The target is the pyridoxamine 5'-phosphate oxidase putative domain-containing protein from Actinomycetes.

Target sequence: MNNEDSPINAVEEDTCWGYLDTAPVGRLATSVDDQPEIFPVNYVVDGPSVVFRTAEGSKLDEIVRNHAVAFEADGWKEEGGWSVVLRGTAEVITGTDELARCEKLPLRPWIPTAKKTWVRIEPDTITGRTFAFGPEPTS

Starting nanobody, numbered sequentially along the chain: QWQLVESGGGLVQAGGSLRLSCTASGFLSEMYHMGWYRQTAGNEREWVAFILPSGSKNYADSVKGRFTISRDNAKNTVYLQMNSLKPEDTAVYYCAAIDLERIKRSWGQGTPVTVSS

The predicted pose of the binder on its target:
Amino acid sequence: MNNEDSPINAVEEDTCWGYLDTAPVGRLATSVDDQPEIFPVNYVVDGPSVVFRTAEGSKLDEIVRNHAVAFEADGWKEEGGWSVVLRGTAEVITGTDELARCEKLPLRPWIPTAKKTWVRIEPDTITGRTFAFGPEPTS
Amino acid sequence: QWQLVESGGGLVQAGGSLRLSCTASGFLSEMYHMGWYRQTAGNEREWVAFILPSGSKNYADSVKGRFTISRDNAKNTVYLQMNSLKPEDTAVYYCAAIDLERIKRSWGQGTPVTVSS
């Protein structure tokens, strides 16, 4: 009997950030008063953090103000895939210098109103896994 | 096939500088991640600095402000400029590359760095 399954492998932190850097969309998970919600967001990696924009006055805008969150992104192709989960705190970016720097980040171009809100997720933990796809092993 | 070739290690006095380089050859993907790890005797390798496909740079707390990572995409080469070296920076430094499309990591041979007090 061999131990070779289609494995799920844990990956190092640097690899997690590498994978996040390759994907444009992730899922932000929030929980307020035991009410879980998931919001898809377009994001960019900025150092060891995730940055995204949300519409001013949206439900997400209200939830992310100094709040604990989780964030997940994944990618797949025919032979395998990856998934990364980050836990941390979402904070609205308000400083003028930091906002100016955010405008230079390679987030997909949007046609923003002057009221668009930038949010940063500061990580506490980041974990990731890779998957190898293939037919089930036979004996 | 692809390989990593490291250079630039050696012996240096505390407070001095060294520049490591690592060239990747045989890469087939445009989506790759390169960085540096180090290892002291009896310890696990620890990451030092890495540069993401987007160009975003990350540093371990112990080296922030002293080390700078950079990349020359035309040469598939990553550099680690190590300034204000301390005896605790003494280690074998390893280049690592990850092909993010093929989910494959490669290591260099390691280059020793010794910082004397």

All the structures and binding outcomes we will follow come from computation, not from measurement.

## Variant 1: P53R

We begin with P53R, which is predicted to bind much more tightly than the starting design. In the binder's CDR2, Pro53 rests against target Asp21, whereas arginine only grazes it. Elsewhere, binder His33 trades packing on target Asp14 for a hydrogen bond to its backbone, and binder Trp47 gains packing and a hydrogen bond with target Glu13. A positive charge may suit this acidic surface, or removing proline may let the loop settle differently. This variant becomes the current lead.

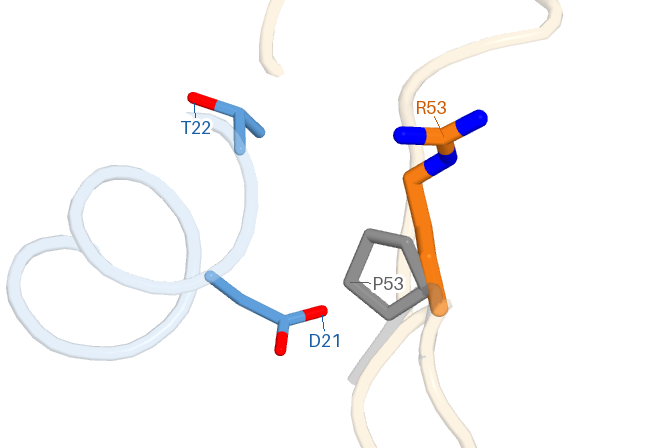
P53R beside target Asp21 and Thr22, with the old side chain in gray, the new one in orange and target residues in blue. Each close-up shows one of several predicted models, with close polar atoms joined by dashes; only those that persist from model to model count as bonds in the text.

## Variant 2: H33V

Next comes H33V, in CDR1, and it is predicted to bind more tightly than the current lead. Valine gives up the histidine's hydrogen bond to the backbone of target Asp14 and only brushes Asp14 and Gly18. Binder Asn58 also loses its packing on target Gly47, and binder Arg105 its salt bridge to target Glu12. These losses do not explain the gain. We carry H33V forward with P53R.

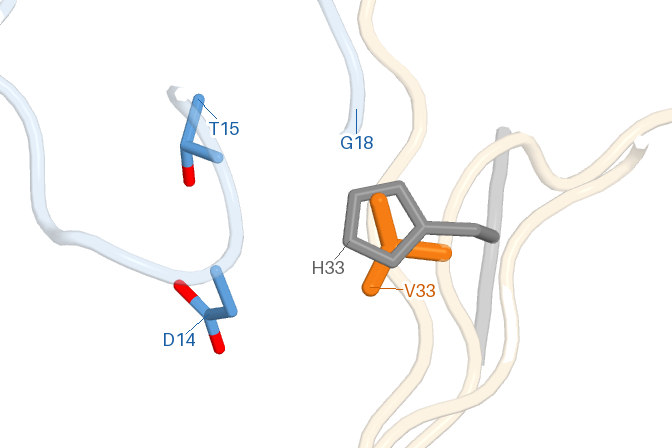
H33V with target Asp14, Thr15 and Gly18.

## Variant 3: S54D

With S54D, the nanobody is predicted to bind far more weakly. Ser54 in CDR2 hydrogen-bonds to target Asp21 through both its backbone and its side chain. Aspartate still touches Asp21, but it loses those bonds and brings one negative charge close to another, a likely source of repulsion. We keep the serine.

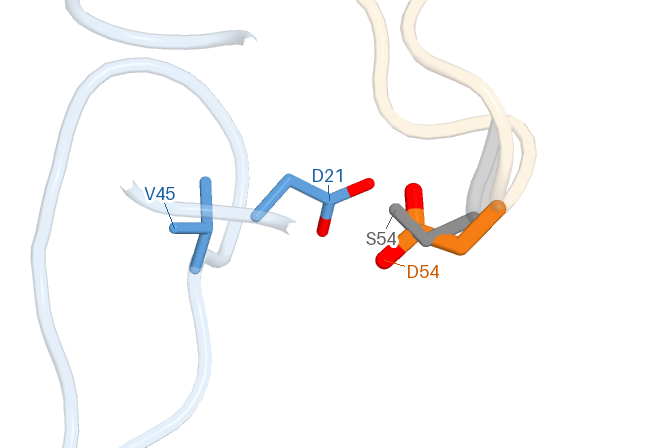
S54D near target Asp21 and Val45.

## Variant 4: L52Y

L52Y is predicted to bind much more weakly than the current lead. Leu52, also in CDR2, lies against target Trp17 and Asp21. The tyrosine variant yields no reliable pose, so we cannot describe its contacts. One plausible reading is that a space suited to leucine cannot take a larger, more polar ring.

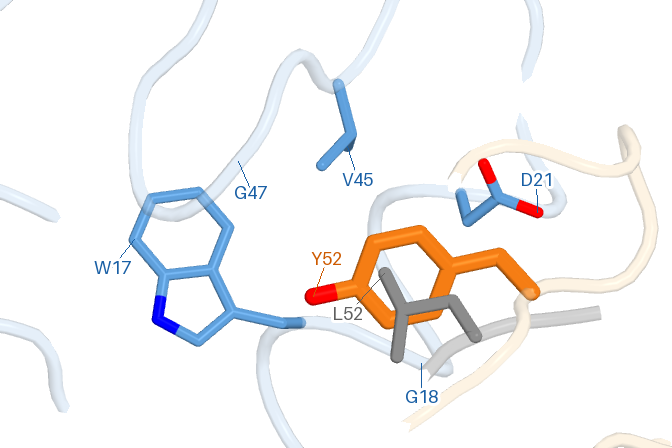
L52Y among target Trp17, Gly18, Asp21, Val45 and Gly47.

## Variant 5: I98V

Moving to CDR3, I98V leaves predicted binding about where it was. Isoleucine leans on target Asp14, while the shorter valine meets neighboring Thr15 instead. Either branched, nonpolar side chain seems able to cover this part of the target helix. The current lead retains Ile98.

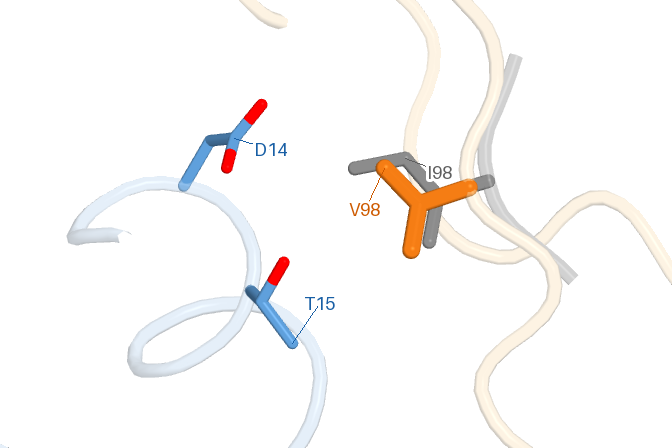
I98V next to target Asp14 and Thr15.

## Variant 6: I98G

At the same position, I98G is predicted to bind far more weakly. The packing on target Asp14 disappears, and glycine forms no lasting contact in its place. Binder Trp47 also stops packing against target Glu13. Taken with the valine result, this suggests that position 98 can spare a carbon but needs some nonpolar bulk, perhaps to steady the loop as well as to fill space.

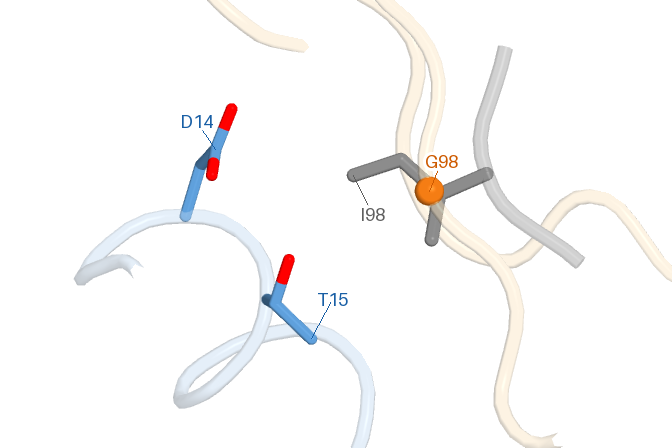
I98G next to target Asp14 and Thr15.

## Variant 7: L100F

The CDR3 mutation L100F gives a variant predicted to bind much more weakly. Leucine sits over target Gly18 and Tyr19. Phenylalanine keeps Tyr19 and reaches target Trp82 but leaves Gly18, and binder Trp47 loses its packing on target Glu13. Because glycine has no side chain, it allows a close approach to the helix, and leucine probably fits that shallow spot better than a rigid ring does.

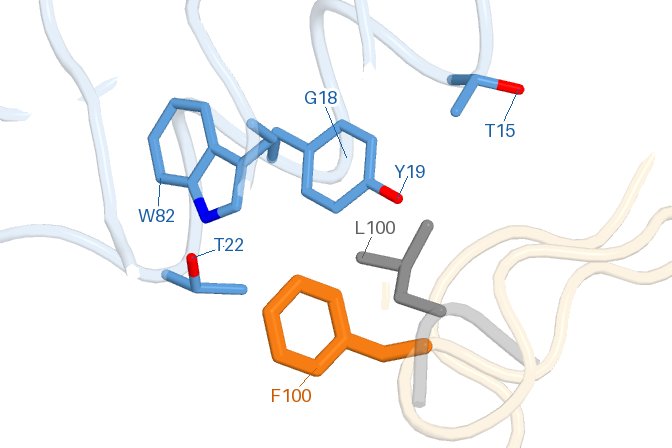
L100F with target Thr15, Gly18, Tyr19, Thr22 and Trp82.

## Variant 8: L100Y

L100Y is also predicted to bind far more weakly than the current lead. Here we have no trustworthy structure to compare with leucine's fit against target Gly18 and Tyr19. Since phenylalanine fares badly too, the likelier trouble is the aromatic ring they share rather than the hydroxyl alone. Leu100 stays.

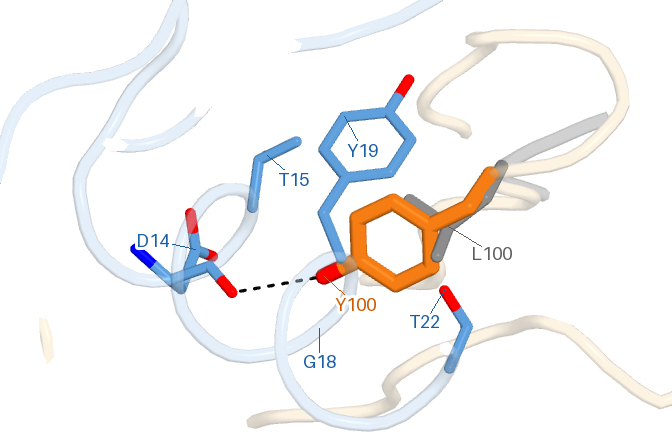
L100Y with target Asp14, Thr15, Gly18, Tyr19 and Thr22.

## Variant 9: S54N

Back in CDR2, S54N is predicted to bind about as tightly as the current lead. Asparagine preserves serine's backbone and side-chain hydrogen bonds to target Asp21, packs against it, and adds a bond to the backbone of target Val45. Binder Leu52 now touches Val45 too, and the backbone of binder Arg53 bonds to Asp21.

The extra contacts bring no clear benefit, so Ser54 remains. But notice the contrast with aspartate, which is nearly the same size: what seems to matter is keeping the bonds to Asp21 without adding negative charge.

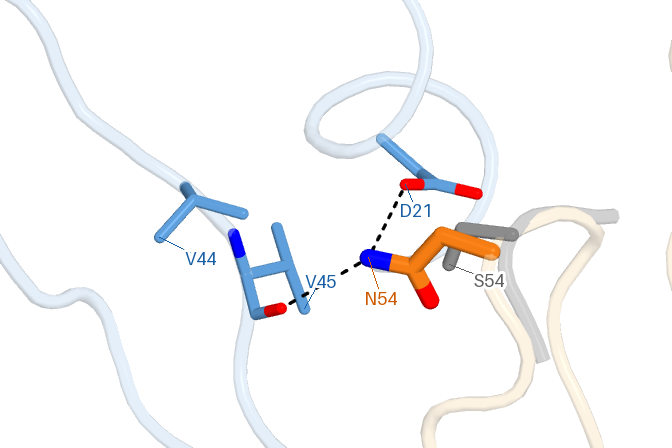
S54N beside target Asp21, Val44 and Val45.

## Variant 10: L52H

The L52H variant is predicted to bind much more weakly. Its placement is too uncertain to tell us what replaces leucine's packing on target Trp17 and Asp21. Histidine and tyrosine both put a flat ring with polar atoms here, so we can infer a preference for leucine's shape and nonpolar surface.

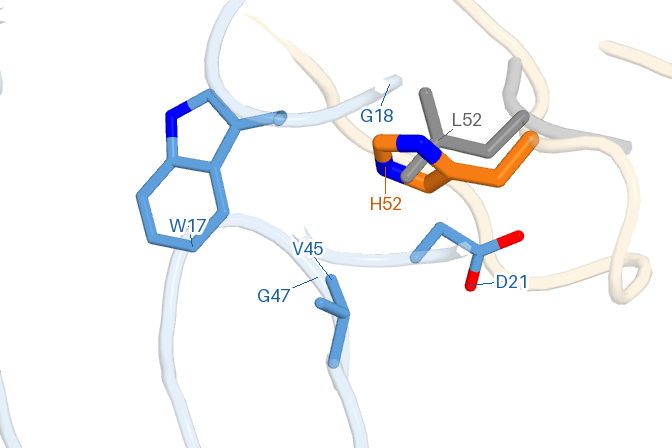
L52H among target Trp17, Gly18, Asp21, Val45 and Gly47.

## Variant 11: F50D

Make the mutation F50D, and the nanobody is predicted to bind far more weakly. Phe50 in CDR2 presses against target Asp14 and Trp17, while no dependable pose emerges for aspartate. The mutation presumably costs a broad hydrophobic contact and brings negative charge toward Asp14, although we cannot separate those effects.

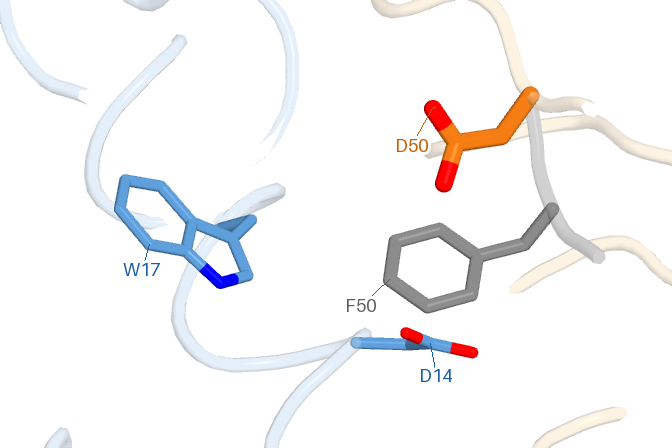
F50D with target Asp14 and Trp17.

## Variant 12: R105Y

R105Y, in CDR3, is predicted to bind more weakly. Arginine forms a salt bridge with target Asp14, which tyrosine replaces with a hydrogen bond and packing. Binder Leu100 gains contact with target Thr15, while binder Trp47 loses its packing on target Glu13. A neutral hydrogen bond appears to be an incomplete substitute for the charge pair, and we keep Arg105.

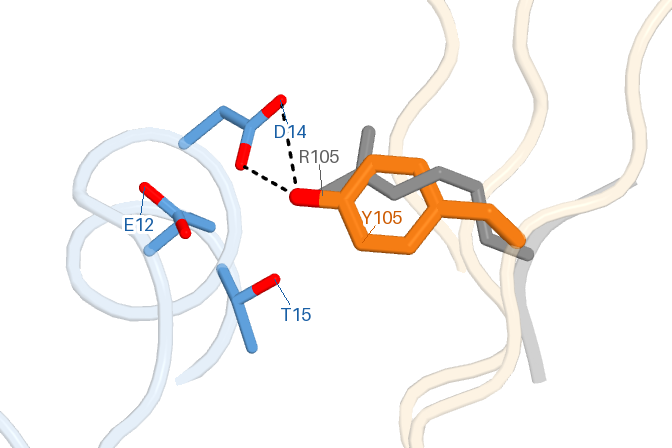
R105Y near target Glu12, Asp14 and Thr15.

## Variant 13: I103L

Predicted binding is essentially unchanged by I103L. Ile103 in CDR3 rests on Thr130, in a strand of the target. Leucine holds that contact and also reaches target Val11. The exact branching of the side chain seems to matter little here, and the mutation is not carried forward.

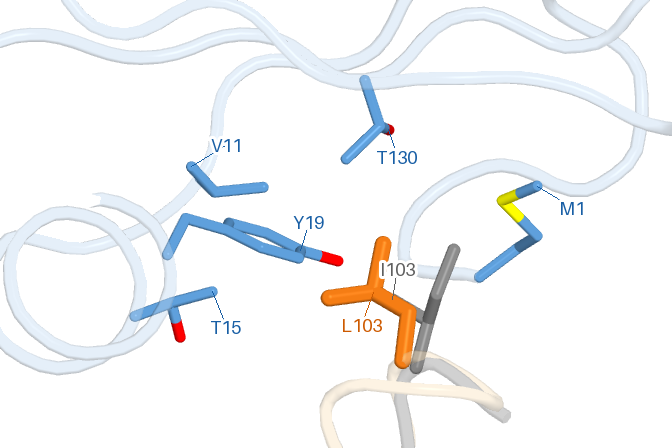
I103L with target residues including Val11, Tyr19 and Thr130.

## Variant 14: S29V

Turning to CDR1, S29V is predicted to bind more tightly than the current lead. Neither serine nor valine makes a persistent contact with the target. The contact gained lies elsewhere, where binder Leu100 now packs against target Thr15. Valine may act indirectly by influencing how the loops sit, but the contacts do not establish that. S29V joins P53R and H33V in the current lead.

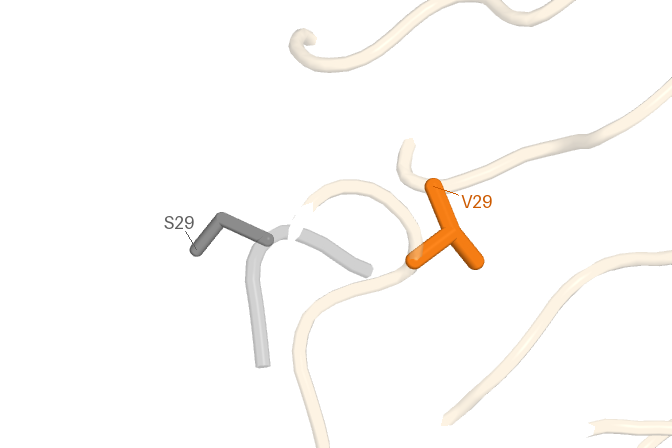
S29V, with the old binder laid onto the new pose and no target residue close enough to draw.

## Variant 15: S54H

Against this current lead, S54H is predicted to bind much more weakly. Histidine packs on target Asp21 and still offers it a side-chain hydrogen bond, but the bond from the binder's backbone is gone. Aspartate loses that same bond, while the tolerated asparagine preserves it. The pattern suggests that residue 54 must let its own backbone reach Asp21.

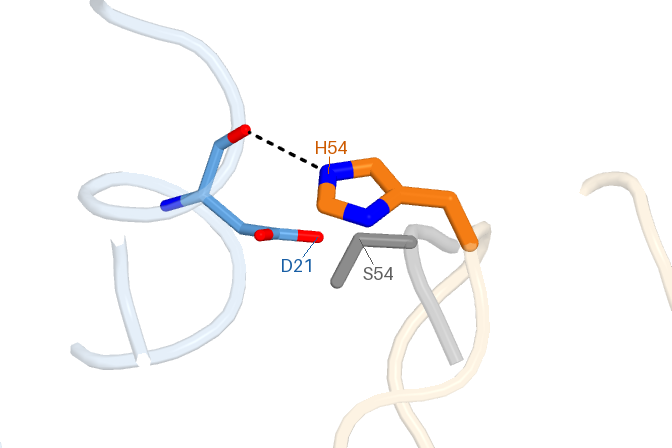
S54H beside target Asp21.

## Variant 16: K57I

K57I makes no appreciable difference to predicted binding. At this CDR2 position, lysine and isoleucine both merely skim the target loop at Gly47 and Pro48, which may be why the charge is dispensable. Binder Trp47 gains a hydrogen bond to target Glu13 without evident benefit. Lys57 stays.

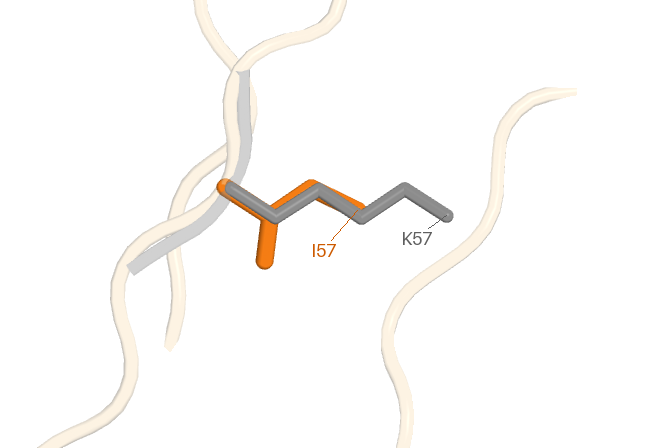
K57I, with no target residue near enough to be shown.

## Variant 17: I103W

With I103W, the nanobody is predicted to bind about as tightly as before. Tryptophan maintains isoleucine's contact with target Thr130, extends to target Ala132 and hydrogen-bonds to target Tyr19. Meanwhile, binder Leu100 loses its packing on target Thr15. There appears to be room for a large ring at position 103, but no net reward, so we retain isoleucine.

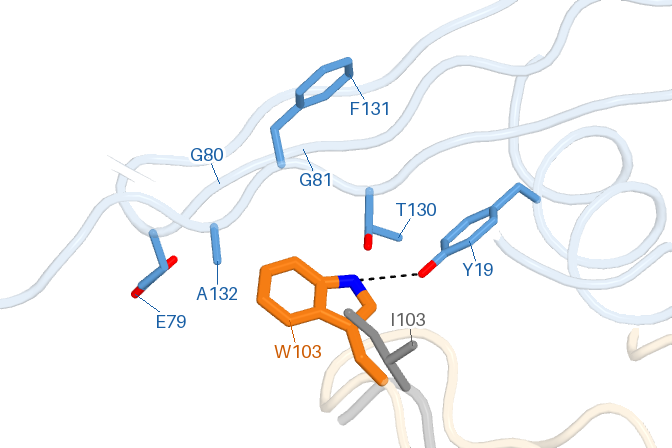
I103W with target residues including Tyr19, Thr130 and Ala132.

## Variant 18: S56Y

S56Y is predicted to bind far more weakly than the current lead. Ser56 in CDR2 hydrogen-bonds to the backbone of target Gly47. Tyrosine loses that bond and lies against target Val45 and Asp46 instead. Both side chains carry a hydroxyl, but tyrosine probably holds it too far out to serve the same role, and the new packing does not compensate.

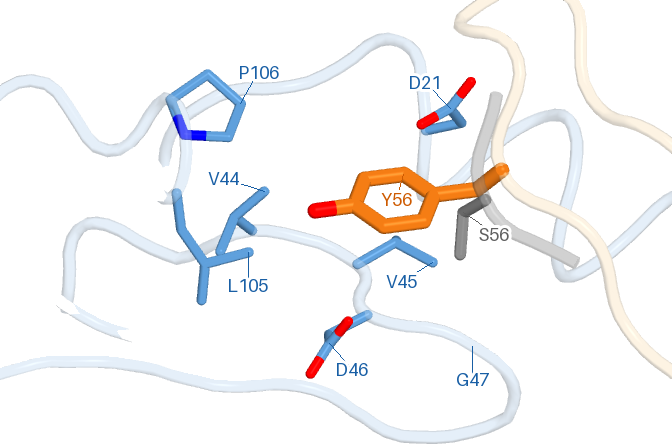
S56Y with target residues including Val45, Asp46 and Gly47.

## The overall lead

The best design of the series is S29V+H33V+P53R, which is predicted to bind much more tightly than the starting nanobody and has a confidently modelled interface.

Its sequence: QWQLVESGGGLVQAGGSLRLSCTASGFLVEMYVMGWYRQTAGNEREWVAFILRSGSKNYADSVKGRFTISRDNAKNTVYLQMNSLKPEDTAVYYCAAIDLERIKRSWGQGTPVTVSS

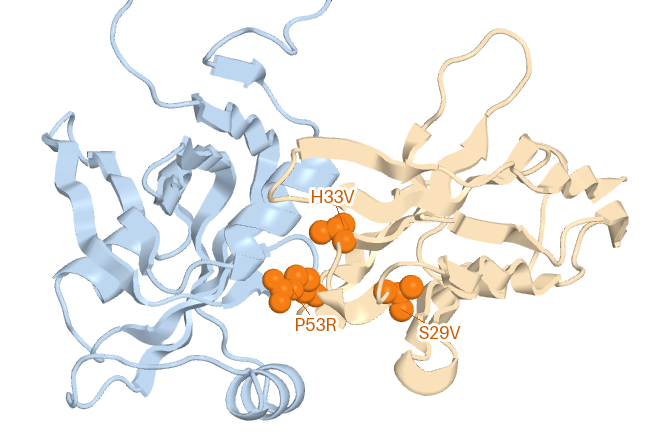
The whole final complex, with the target in pale blue, the binder in pale orange and the side chains changed by S29V+H33V+P53R as orange spheres.

## What this target wants from a binder

So what do the predictions favor? First, close nonpolar packing along the target helix. Binder Phe50 and Leu52 meet target Trp17, binder Ile98 covers target Asp14, and binder Leu100 lies across target Thr15, Gly18 and Tyr19. Among the residues tried, phenylalanine is preferred at 50 and leucine at 52 and 100, while isoleucine or valine serves at 98.

Second, they favor well-placed polar partners. Target Asp14 takes a salt bridge from binder Arg105 and a hydrogen bond from binder Tyr37. Target Asp21 is suited by serine or asparagine at binder position 54, and the backbone of target Gly47 by the small binder Ser56. Binder Trp47 and Glu101 meet target Glu13 and Lys77 respectively, though they, like Tyr37, are untested by mutation.

Around this core, the predictions favor arginine at binder position 53 and valine at 29 and 33, despite little or no direct contact, and they tolerate the changes tried at 57 and 103. They argue against negative charge at 50 or 54, the rings tried at 52, 54, 56 and 100, glycine at 98, and trading the charge at 105 for tyrosine. On this surface, extra contacts alone do not ensure tighter predicted binding, so preserve the existing fit and the backbone hydrogen bonds first.